# Nanobody mutations against a Pseudomonadota transcriptional regulator

A phenylalanine at the end of a helix was the most distinctive residue of this site on the target, a transcriptional regulator from Pseudomonadota. Around it lay aliphatic side chains and many acidic ones.

Target sequence: MQIKPIRTVADNEAALKRIEQLFDAEPNTLEGDELEVLLTLVSAFEDAHFPIEAPDPIAAIQFRMEQ

Starting nanobody: QVQLQESGGGLVQAGGSLRLSCAASGNVSKILVTGWYRQAPGKERELVASIFRMGGINYADSVKGRFTISRDNAKNTVYLQMNSLKPEDTAVYYCAAITVYSPTYGSDREESYAYWGQGTQVTVSS

Co-folded model of the target and the binder:
Amino acid sequence: MQIKPIRTVADNEAALKRIEQLFDAEPNTLEGDELEVLLTLVSAFEDAHFPIEAPDPIAAIQFRMEQ
Amino acid sequence: QVQLQESGGGLVQAGGSLRLSCAASGNVSKILVTGWYRQAPGKERELVASIFRMGGINYADSVKGRFTISRDNAKNTVYLQMNSLKPEDTAVYYCAAITVYSPTYGSDREESYAYWGQGTQVTVSS
Repeated sequence: MQIKPIRTVADNEAALKRIEQLFDAEPNTLEGDELEVLLTLVSAFEDAHFPIEAPDPIAAIQFRMEQ
Repeated sequence: QVQLQESGGGLVQAGGSLRLSCAASGNVSKILVTGWYRQAPGKERELVASIFRMGGINYADSVKGRFTISRDNAKNTVYLQMNSLKPEDTAVYYCAAITVYSPTYGSDREESYAYWGQGTQVTVSS
């Protein structure tokens, strides 16, 4: 399994395309392991570059109280 | 956090058409897969169609050629156009989503879908 960082939007889009190709791979295979790694890398990249919109402070409090 | 709301269900005669909509809100930029599931009474819930963020599309064999999944990114809405409907298509239809944070994968694995809508009834009369 090859591990490569995602540094650019183009890298992230390539990773997403690869994720799509692998998404129905069987668990505990080389393809399944690659998919899990790619998902981790994409989520990290997108958190850094396309952050989840900061929650409304009132909405965030309400969410926590309902959990 | 993603919220999904289905609409467009109803009663239709066999051979007819309906279009279902799945409007997404919240952290919609993180959605990787949107899928339509259906559950007929007494049956297991089954994946009908799915669409990936990068455009990949899959259909269950039972609906190929009759149903079309599509997406309007400006509205954060995924559609299921259902043509040539049969009584066997009668079910509650659910919109569901997988995000990039999912701890599992497989677009046909129900466990991969962390977010679900409330469901919309489709009834096809003979």

All structures and effects described here were computed by a prediction model, and real binding may differ. Numbering is sequential along each chain and follows no antibody scheme.

At the start, that phenylalanine, target Phe23, touched all three binder loops: Leu32 and Val33 in CDR1, Phe52 in CDR2, and Ile98, Tyr105, Gly106 and Ser107 in CDR3. Binder Lys30 and Arg53 formed salt bridges with target Asp47 and Glu46, respectively.

Each design was made from the baseline, the best sequence up to that point, and compared with it. Mutations were carried forward only when a design became the new baseline.

## Design 1

Lysine in place of Phe52 and tryptophan in place of Gly106 were predicted to weaken binding. Binder Phe52 had rested against target Glu20 and Phe23, while the glycine shared a backbone hydrogen bond with Phe23. No reliable pose emerged, so lost aromatic packing and a crowded CDR3 were only possible explanations.

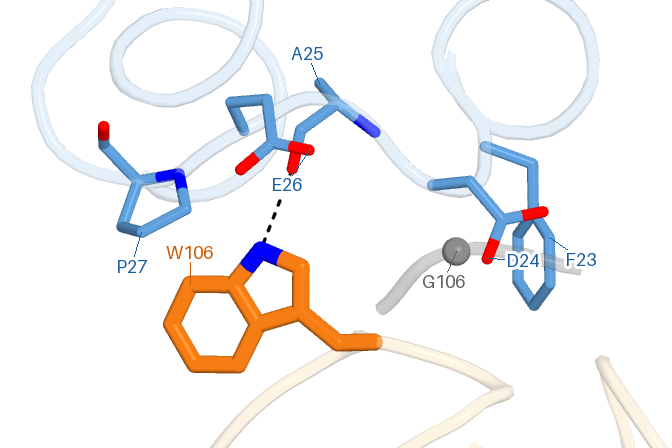
Tryptophan (orange) in place of Gly106 (gray), with target residues Phe23 to Pro27 in blue. The close-ups each come from a single predicted structure, whose polar contacts are dashed; the text counts only contacts that most of the models share.

## Design 2

With arginine in place of both Gly55 and Ser107, predicted binding weakened. The glycine had only grazed target Glu20, whereas the serine had touched target Phe23 and hydrogen-bonded to Asp24. The new complex could not be placed with confidence, which suggested that positive charge alone was not enough for this acidic surface.

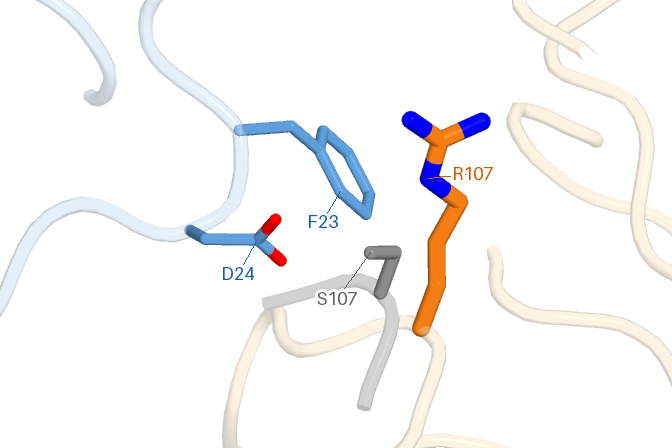
Arginine in place of Ser107, with target Phe23 and Asp24.

## Design 3

Tyrosine in place of Asn27 and serine in place of Tyr101 left predicted binding about the same, and the baseline stood. The new CDR1 ring kept the contact with target Ile52 and reached target Glu53 and Ala54. The short serine gave up target Ser43, Asp47 and Ile52, and binder Lys30 lost its hydrogen bond to the backbone of target Glu46. Gains and losses may have cancelled.

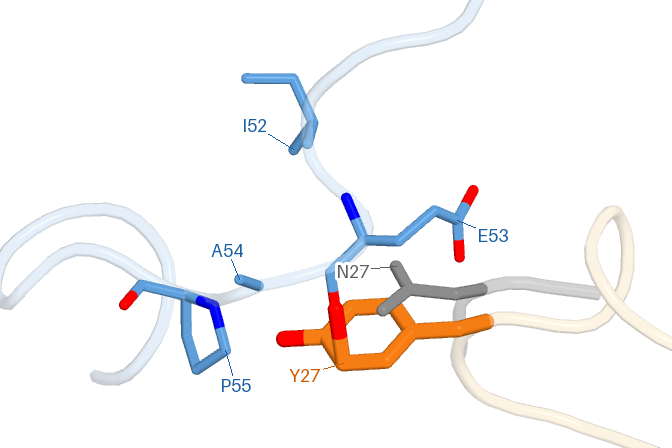
Tyrosine in place of Asn27, with target Ile52, Glu53 and Ala54.

## Design 4

Histidine in place of Asn27 and isoleucine in place of Val100 were predicted to strengthen binding, and both entered the baseline. In CDR3, valine had touched only target Ser43. Isoleucine, one carbon larger, lay against target Val42, Ser43 and Glu46, and its backbone hydrogen-bonded to Ser43. Since the histidine lost contact with target Ile52, fuller packing on the helix was the likelier source of the gain.

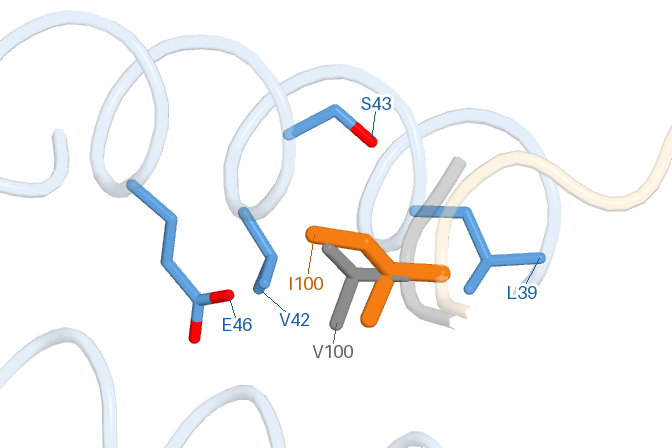
Isoleucine in place of Val100, with target Val42, Ser43 and Glu46.

## Design 5

Glutamate in place of Ser29, proline in place of Arg53 and valine in place of Ser107 were expected to weaken binding. The glutamate reached target Phe50, and the proline kept target Leu16 but lost the salt bridge to Glu46. Valine held only a backbone hydrogen bond to target Asp24, without serine's side-chain bond or Phe23 contact. A more negative binder probably suited the acidic site poorly.

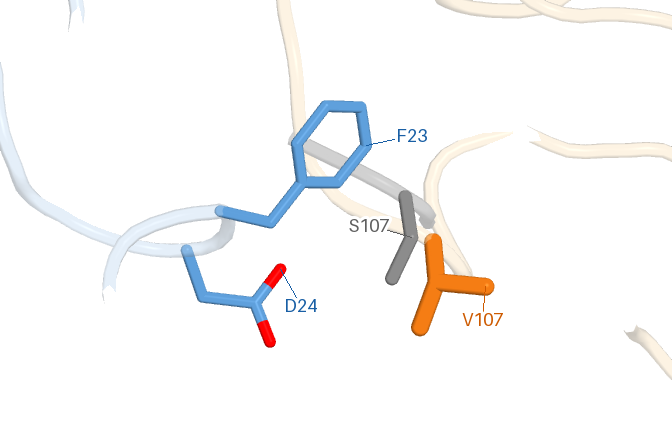
Valine in place of Ser107, with target Phe23 and Asp24.

## Design 6

Tryptophan in place of Tyr101, together with phenylalanine in place of Tyr115, weakened predicted binding. Binder Tyr101 had lain against target Ser43 and hydrogen-bonded to Asp47, but the larger indole found no lasting contact. Binder Leu32 also lost target Ile19. Binder position 115 had no stable target contact in either form, making the tryptophan the more plausible cause.

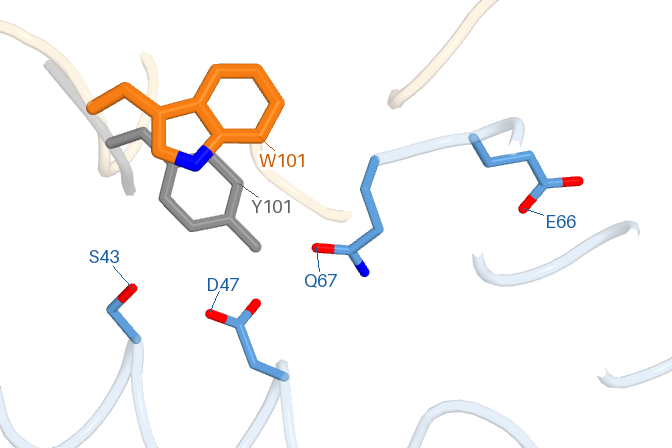
Tryptophan in place of Tyr101, with target Ser43 and Asp47.

## Design 7

Asparagine in place of His27 and alanine in place of Ile98 were predicted to strengthen binding, giving a new baseline that also retained Ile100. The restored asparagine touched target Ile52 again, while alanine lost the isoleucine's contact with target Phe23. The recovered CDR1 contact may have helped, but the contacts did not show why a smaller side chain was tolerated in CDR3.

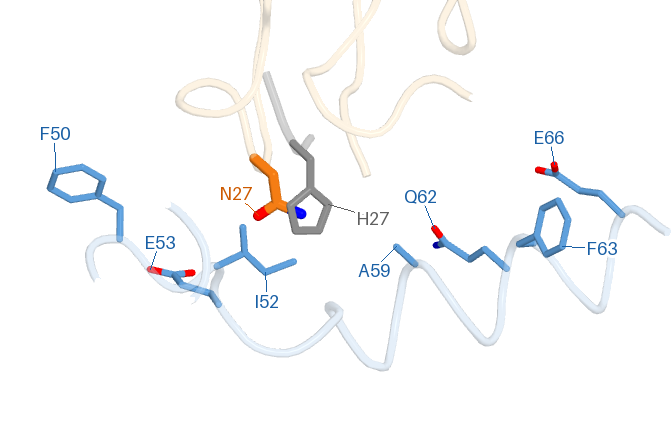
Asparagine in place of His27, with target Phe50, Ile52 and Glu53.

## Design 8

Glutamate in place of Arg53 and alanine in place of Gly55 were predicted to weaken binding greatly. Both new CDR2 residues made backbone hydrogen bonds to target Glu20, while binder Gly56 lost its own. The arginine's contact with target Leu16 and salt bridge to Glu46 disappeared. Reversing a charge among the target's carboxylates was probably the main cost.

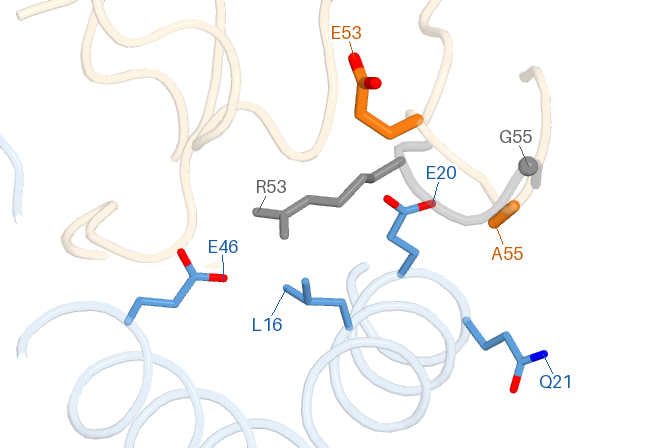
Glutamate in place of Arg53 and alanine in place of Gly55, with target Leu16, Glu20 and Glu46.

## Design 9

With tyrosine in place of Phe52, phenylalanine in place of Tyr101 and histidine in place of Tyr105, predicted binding weakened sharply. Binder Tyr52 kept the same partners. Binder Phe101 still packed against the target but had no hydroxyl to bond to target Asp47, and the histidine exchanged target Glu36 for Leu39. These modest changes only partly explained so large a loss.

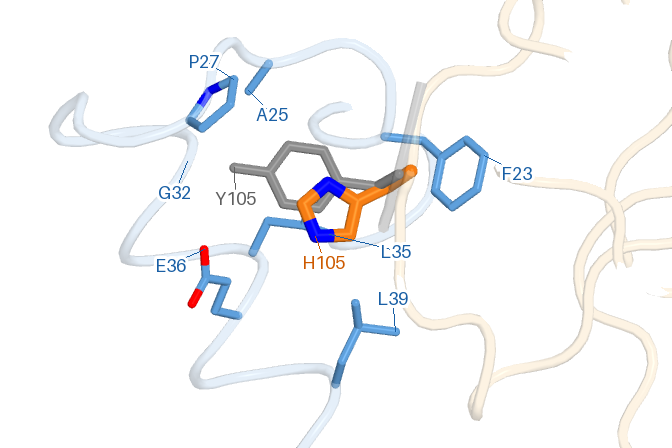
Histidine in place of Tyr105, with target Phe23, Leu35, Glu36 and Leu39.

## Design 10

Tyrosine in place of Met54, phenylalanine in place of Ile100 and valine in place of Gly106 were expected to weaken binding severely. In the baseline, the flexible methionine had stretched along target Glu13, Leu16, Lys17 and Glu20, the isoleucine had fitted beside target Val42, and the glycine had bonded to target Phe23. Three bulkier residues may not have fitted, though the pose was too uncertain to tell.

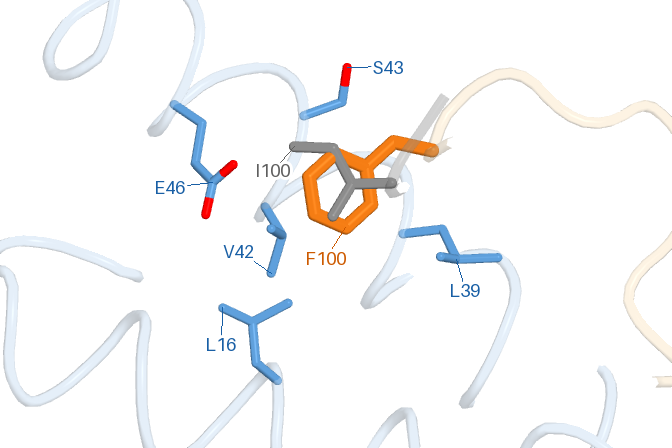
Phenylalanine in place of Ile100, with target Val42, Ser43 and Glu46.

## Design 11

Threonine in place of Leu32, tyrosine in place of Arg53 and aspartate in place of Tyr105 greatly weakened predicted binding. The old side chains had covered target Leu16, Ile19, Phe23 and Leu35 and paired with target Glu46. No dependable pose was found. Less hydrophobic cover, a missing salt bridge and a carboxylate near target Glu36 could each have contributed.

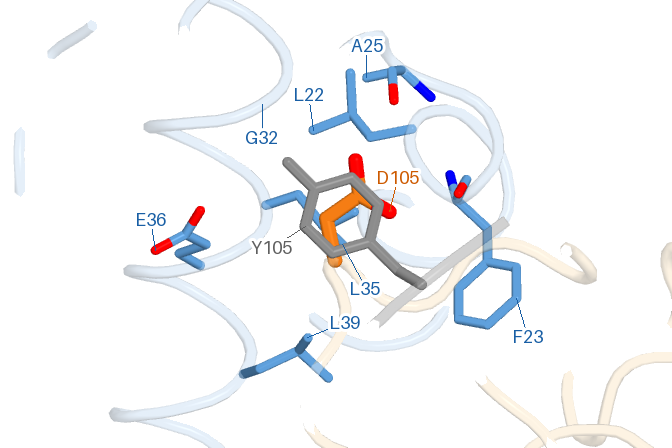
Aspartate in place of Tyr105, laid onto the baseline's pose, with target Phe23, Leu35 and Glu36.

## Design 12

Arginine in place of Leu32 and phenylalanine in place of Tyr101 were predicted to weaken binding by a wide margin. The leucine had sat against target Ile19 and Phe23, a nonpolar patch where a charge would probably be costly to bury. Phenylalanine also lacked the tyrosine's hydroxyl for target Asp47. The new contacts could not be modelled reliably.

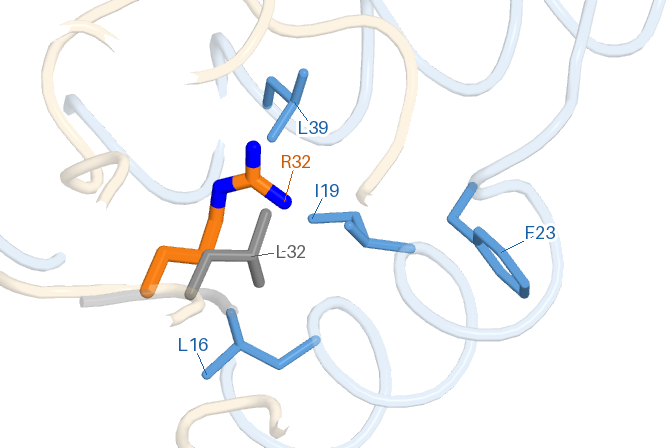
Arginine in place of Leu32, with target Leu16, Ile19 and Phe23.

## Design 13

With aspartate in place of Ile100, glutamine in place of Tyr105 and methionine in place of Gly106, binding was expected to weaken greatly. The pose was unresolved. Polar residues probably served poorly where the old ones had packed against target Val42 and Leu35, and methionine may have disturbed the backbone approach to target Phe23.

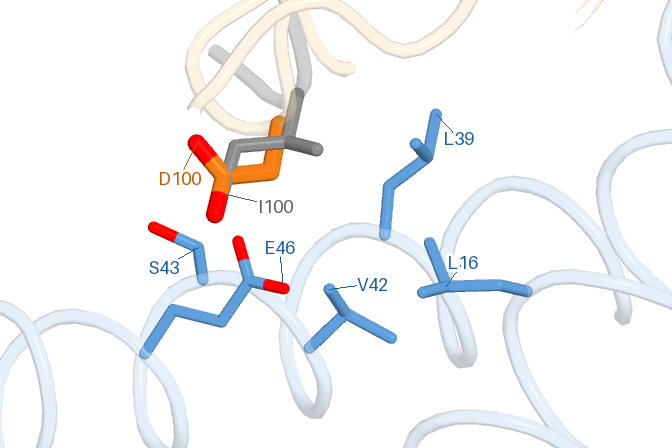
Aspartate in place of Ile100, with target Val42, Ser43 and Glu46.

## Design 14

Threonine in place of Val33 and leucine in place of Phe52 sharply weakened predicted binding. Both still touched target Phe23, and leucine also kept target Glu20, so the contacts offered no explanation. A hydroxyl beside the target's ring and the loss of an aromatic partner may have made the packing less favorable.

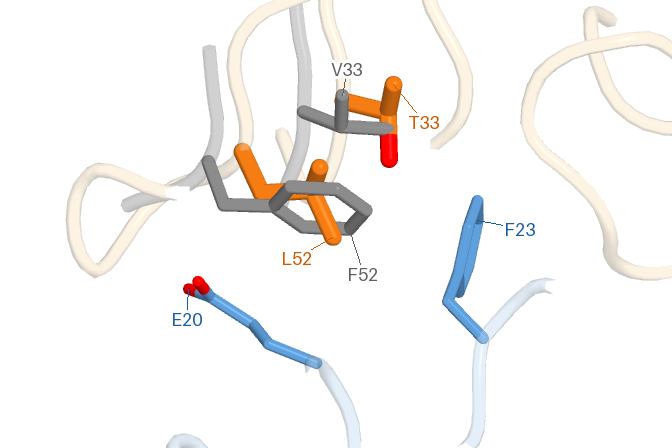
Leucine in place of Phe52 and threonine in place of Val33, with target Glu20 and Phe23.

## Design 15

Lysine in place of Phe52, methionine in place of Tyr105 and phenylalanine in place of Gly106 were predicted to weaken binding severely. Lysine kept the old partners, but methionine lost target Phe23, Leu35 and Glu36. The new phenylalanine only brushed the surface, without glycine's backbone bond, and binder Ser107 lost both hydrogen bonds to target Asp24. This stretch of CDR3 appeared to have loosened.

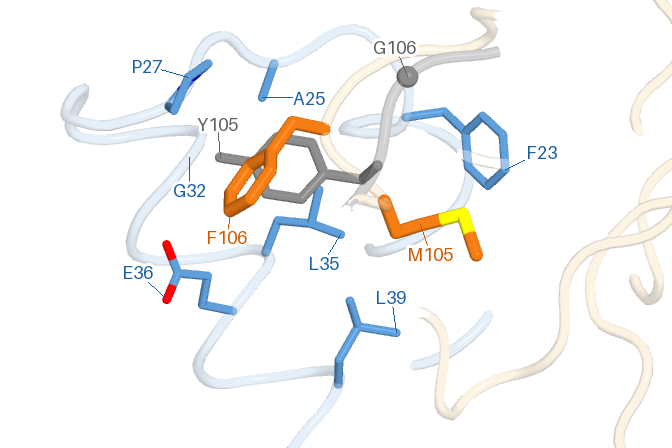
Methionine in place of Tyr105 and phenylalanine in place of Gly106, with target Phe23, Leu35 and Glu36.

## Design 16

Serine in place of Gly56 and valine in place of Ile100 made little difference to predicted binding, so the baseline stayed. Serine kept glycine's backbone bond to target Glu20 and added packing and a side-chain hydrogen bond there. Valine lost target Glu46 and the backbone bond to Ser43, and binder Lys30 lost a salt bridge it had by then formed with Glu46. The mutations may have offset each other.

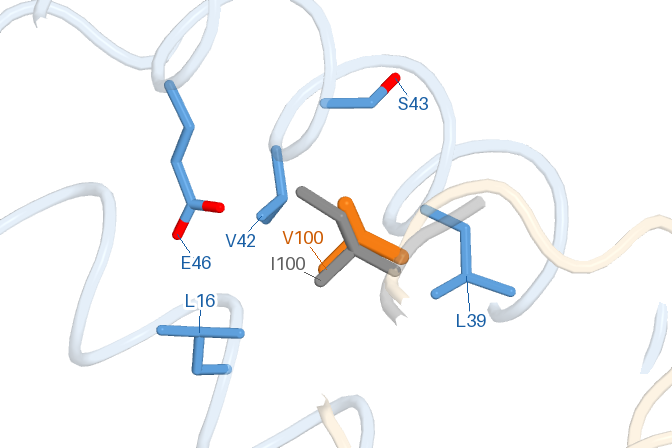
Valine in place of Ile100, with target Val42, Ser43 and Glu46.

## Design 17

Serine in place of Gly56, tyrosine in place of Thr104 and isoleucine in place of Ser107 were predicted to strengthen binding, and all three joined the baseline. Binder Ser56 again added a hydrogen bond to target Glu20, this time with binder Ile100 intact. The new isoleucine gave up a side-chain bond to target Asp24 but kept the backbone one and packed against target Phe23 and Asp24. Binder Ser112 also reached Phe23, which the tyrosine only skimmed. No single mutation could be credited.

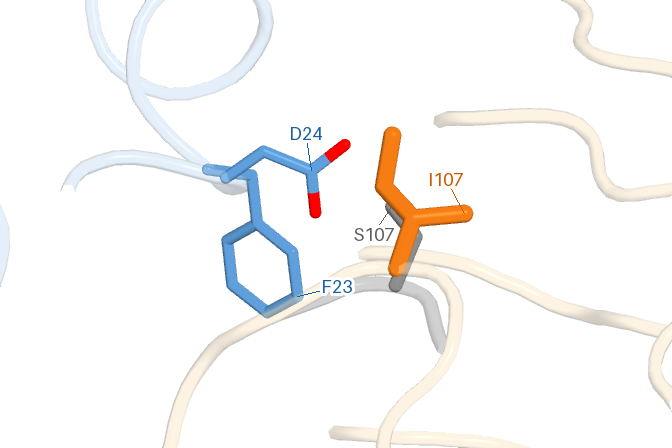
Isoleucine in place of Ser107, with target Phe23 and Asp24.

## Design 18

Asparagine in place of Gly55 and threonine in place of Tyr101 weakened predicted binding. Asparagine, like glycine, hardly met target Glu20. Threonine lost target Asp47 and only grazed Ser43, while binder Lys30 and Ile100 both lost target Glu46. The shorter side chain may have unsettled the hold on that helix.

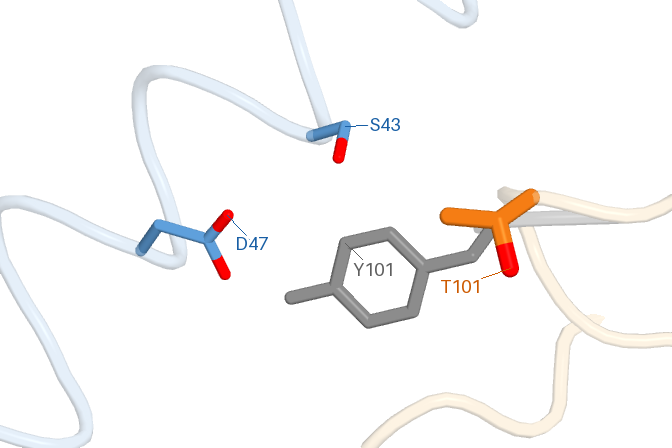
Threonine in place of Tyr101, with target Ser43 and Asp47.

## Design 19

Arginine in place of Tyr101, leucine in place of Ile107 and alanine in place of Ser112 were predicted to weaken binding greatly. Arginine formed a salt bridge with target Asp47 but lacked the ring's packing, and the pose shifted. Leucine's backbone bonded to target Phe23 instead of Asp24, binder Ala112 and Leu32 lost Phe23, and binder Lys30 parted from target Glu46. The new contacts apparently did not repay these losses.

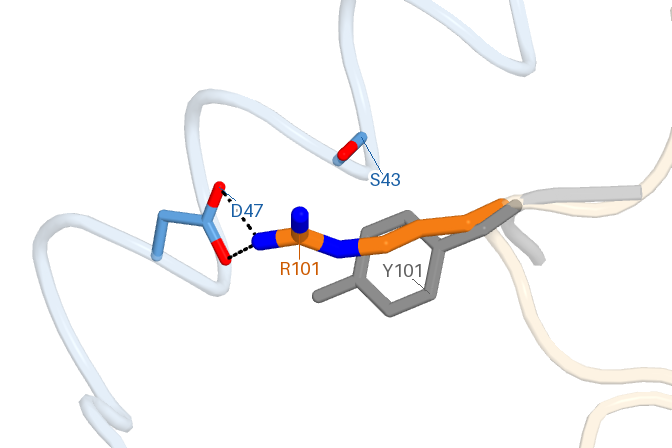
Arginine in place of Tyr101, with target Ser43 and Asp47.

## The best design

Design 17 was the best overall: QVQLQESGGGLVQAGGSLRLSCAASGNVSKILVTGWYRQAPGKERELVASIFRMGSINYADSVKGRFTISRDNAKNTVYLQMNSLKPEDTAVYYCAAATIYSPYYGIDREESYAYWGQGTQVTVSS

It carried serine in place of Gly56, alanine in place of Ile98, isoleucine in place of Val100, tyrosine in place of Thr104 and isoleucine in place of Ser107. Its predicted binding was far stronger than that of the starting nanobody, and its interface was modelled with moderate confidence.

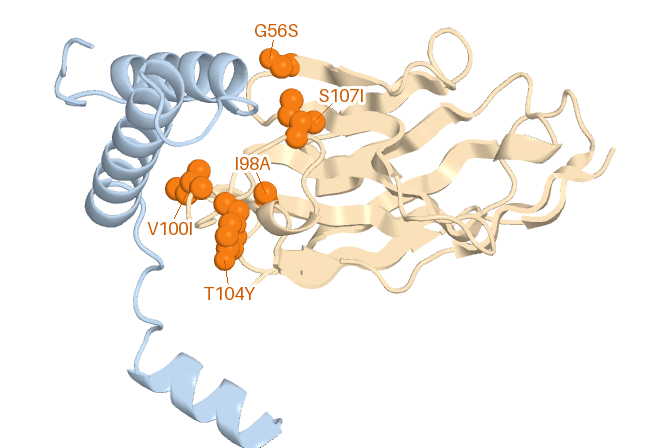
The final complex, with the target in pale blue, the binder in pale orange and side chains that differ from the start as orange spheres.

## What the predictions favored

Every design combined mutations, so preferences at single positions were inferred. The predictions favored surrounding target Phe23 with nonpolar binder side chains: aliphatic Leu32, Val33 and Ile107, and aromatic Phe52 and Tyr105. Shape may have mattered too, since designs with valine or leucine at binder position 107 lost ground. Binder Gly106 supplied a backbone hydrogen bond, and every design that enlarged it fared worse.

Around that core, the predictions favored binder Ile100 against target Val42, a flexible Met54 along the helix bearing target Leu16, and positive Lys30 and Arg53 facing target Glu46. Hydroxyls on binder Ser56, Tyr101 and Tyr105 suited target Glu20, Asp47 and Glu36, respectively. Binder Tyr101 was replaced without a net loss only once, alongside a tyrosine at binder position 27.

The changes to avoid in the binder, by these predictions, were bulk at position 106, polar or charged replacements at 32, 33 and 52, acidic residues at 53, 100 and 105, and any trade of established packing for a new charge pair.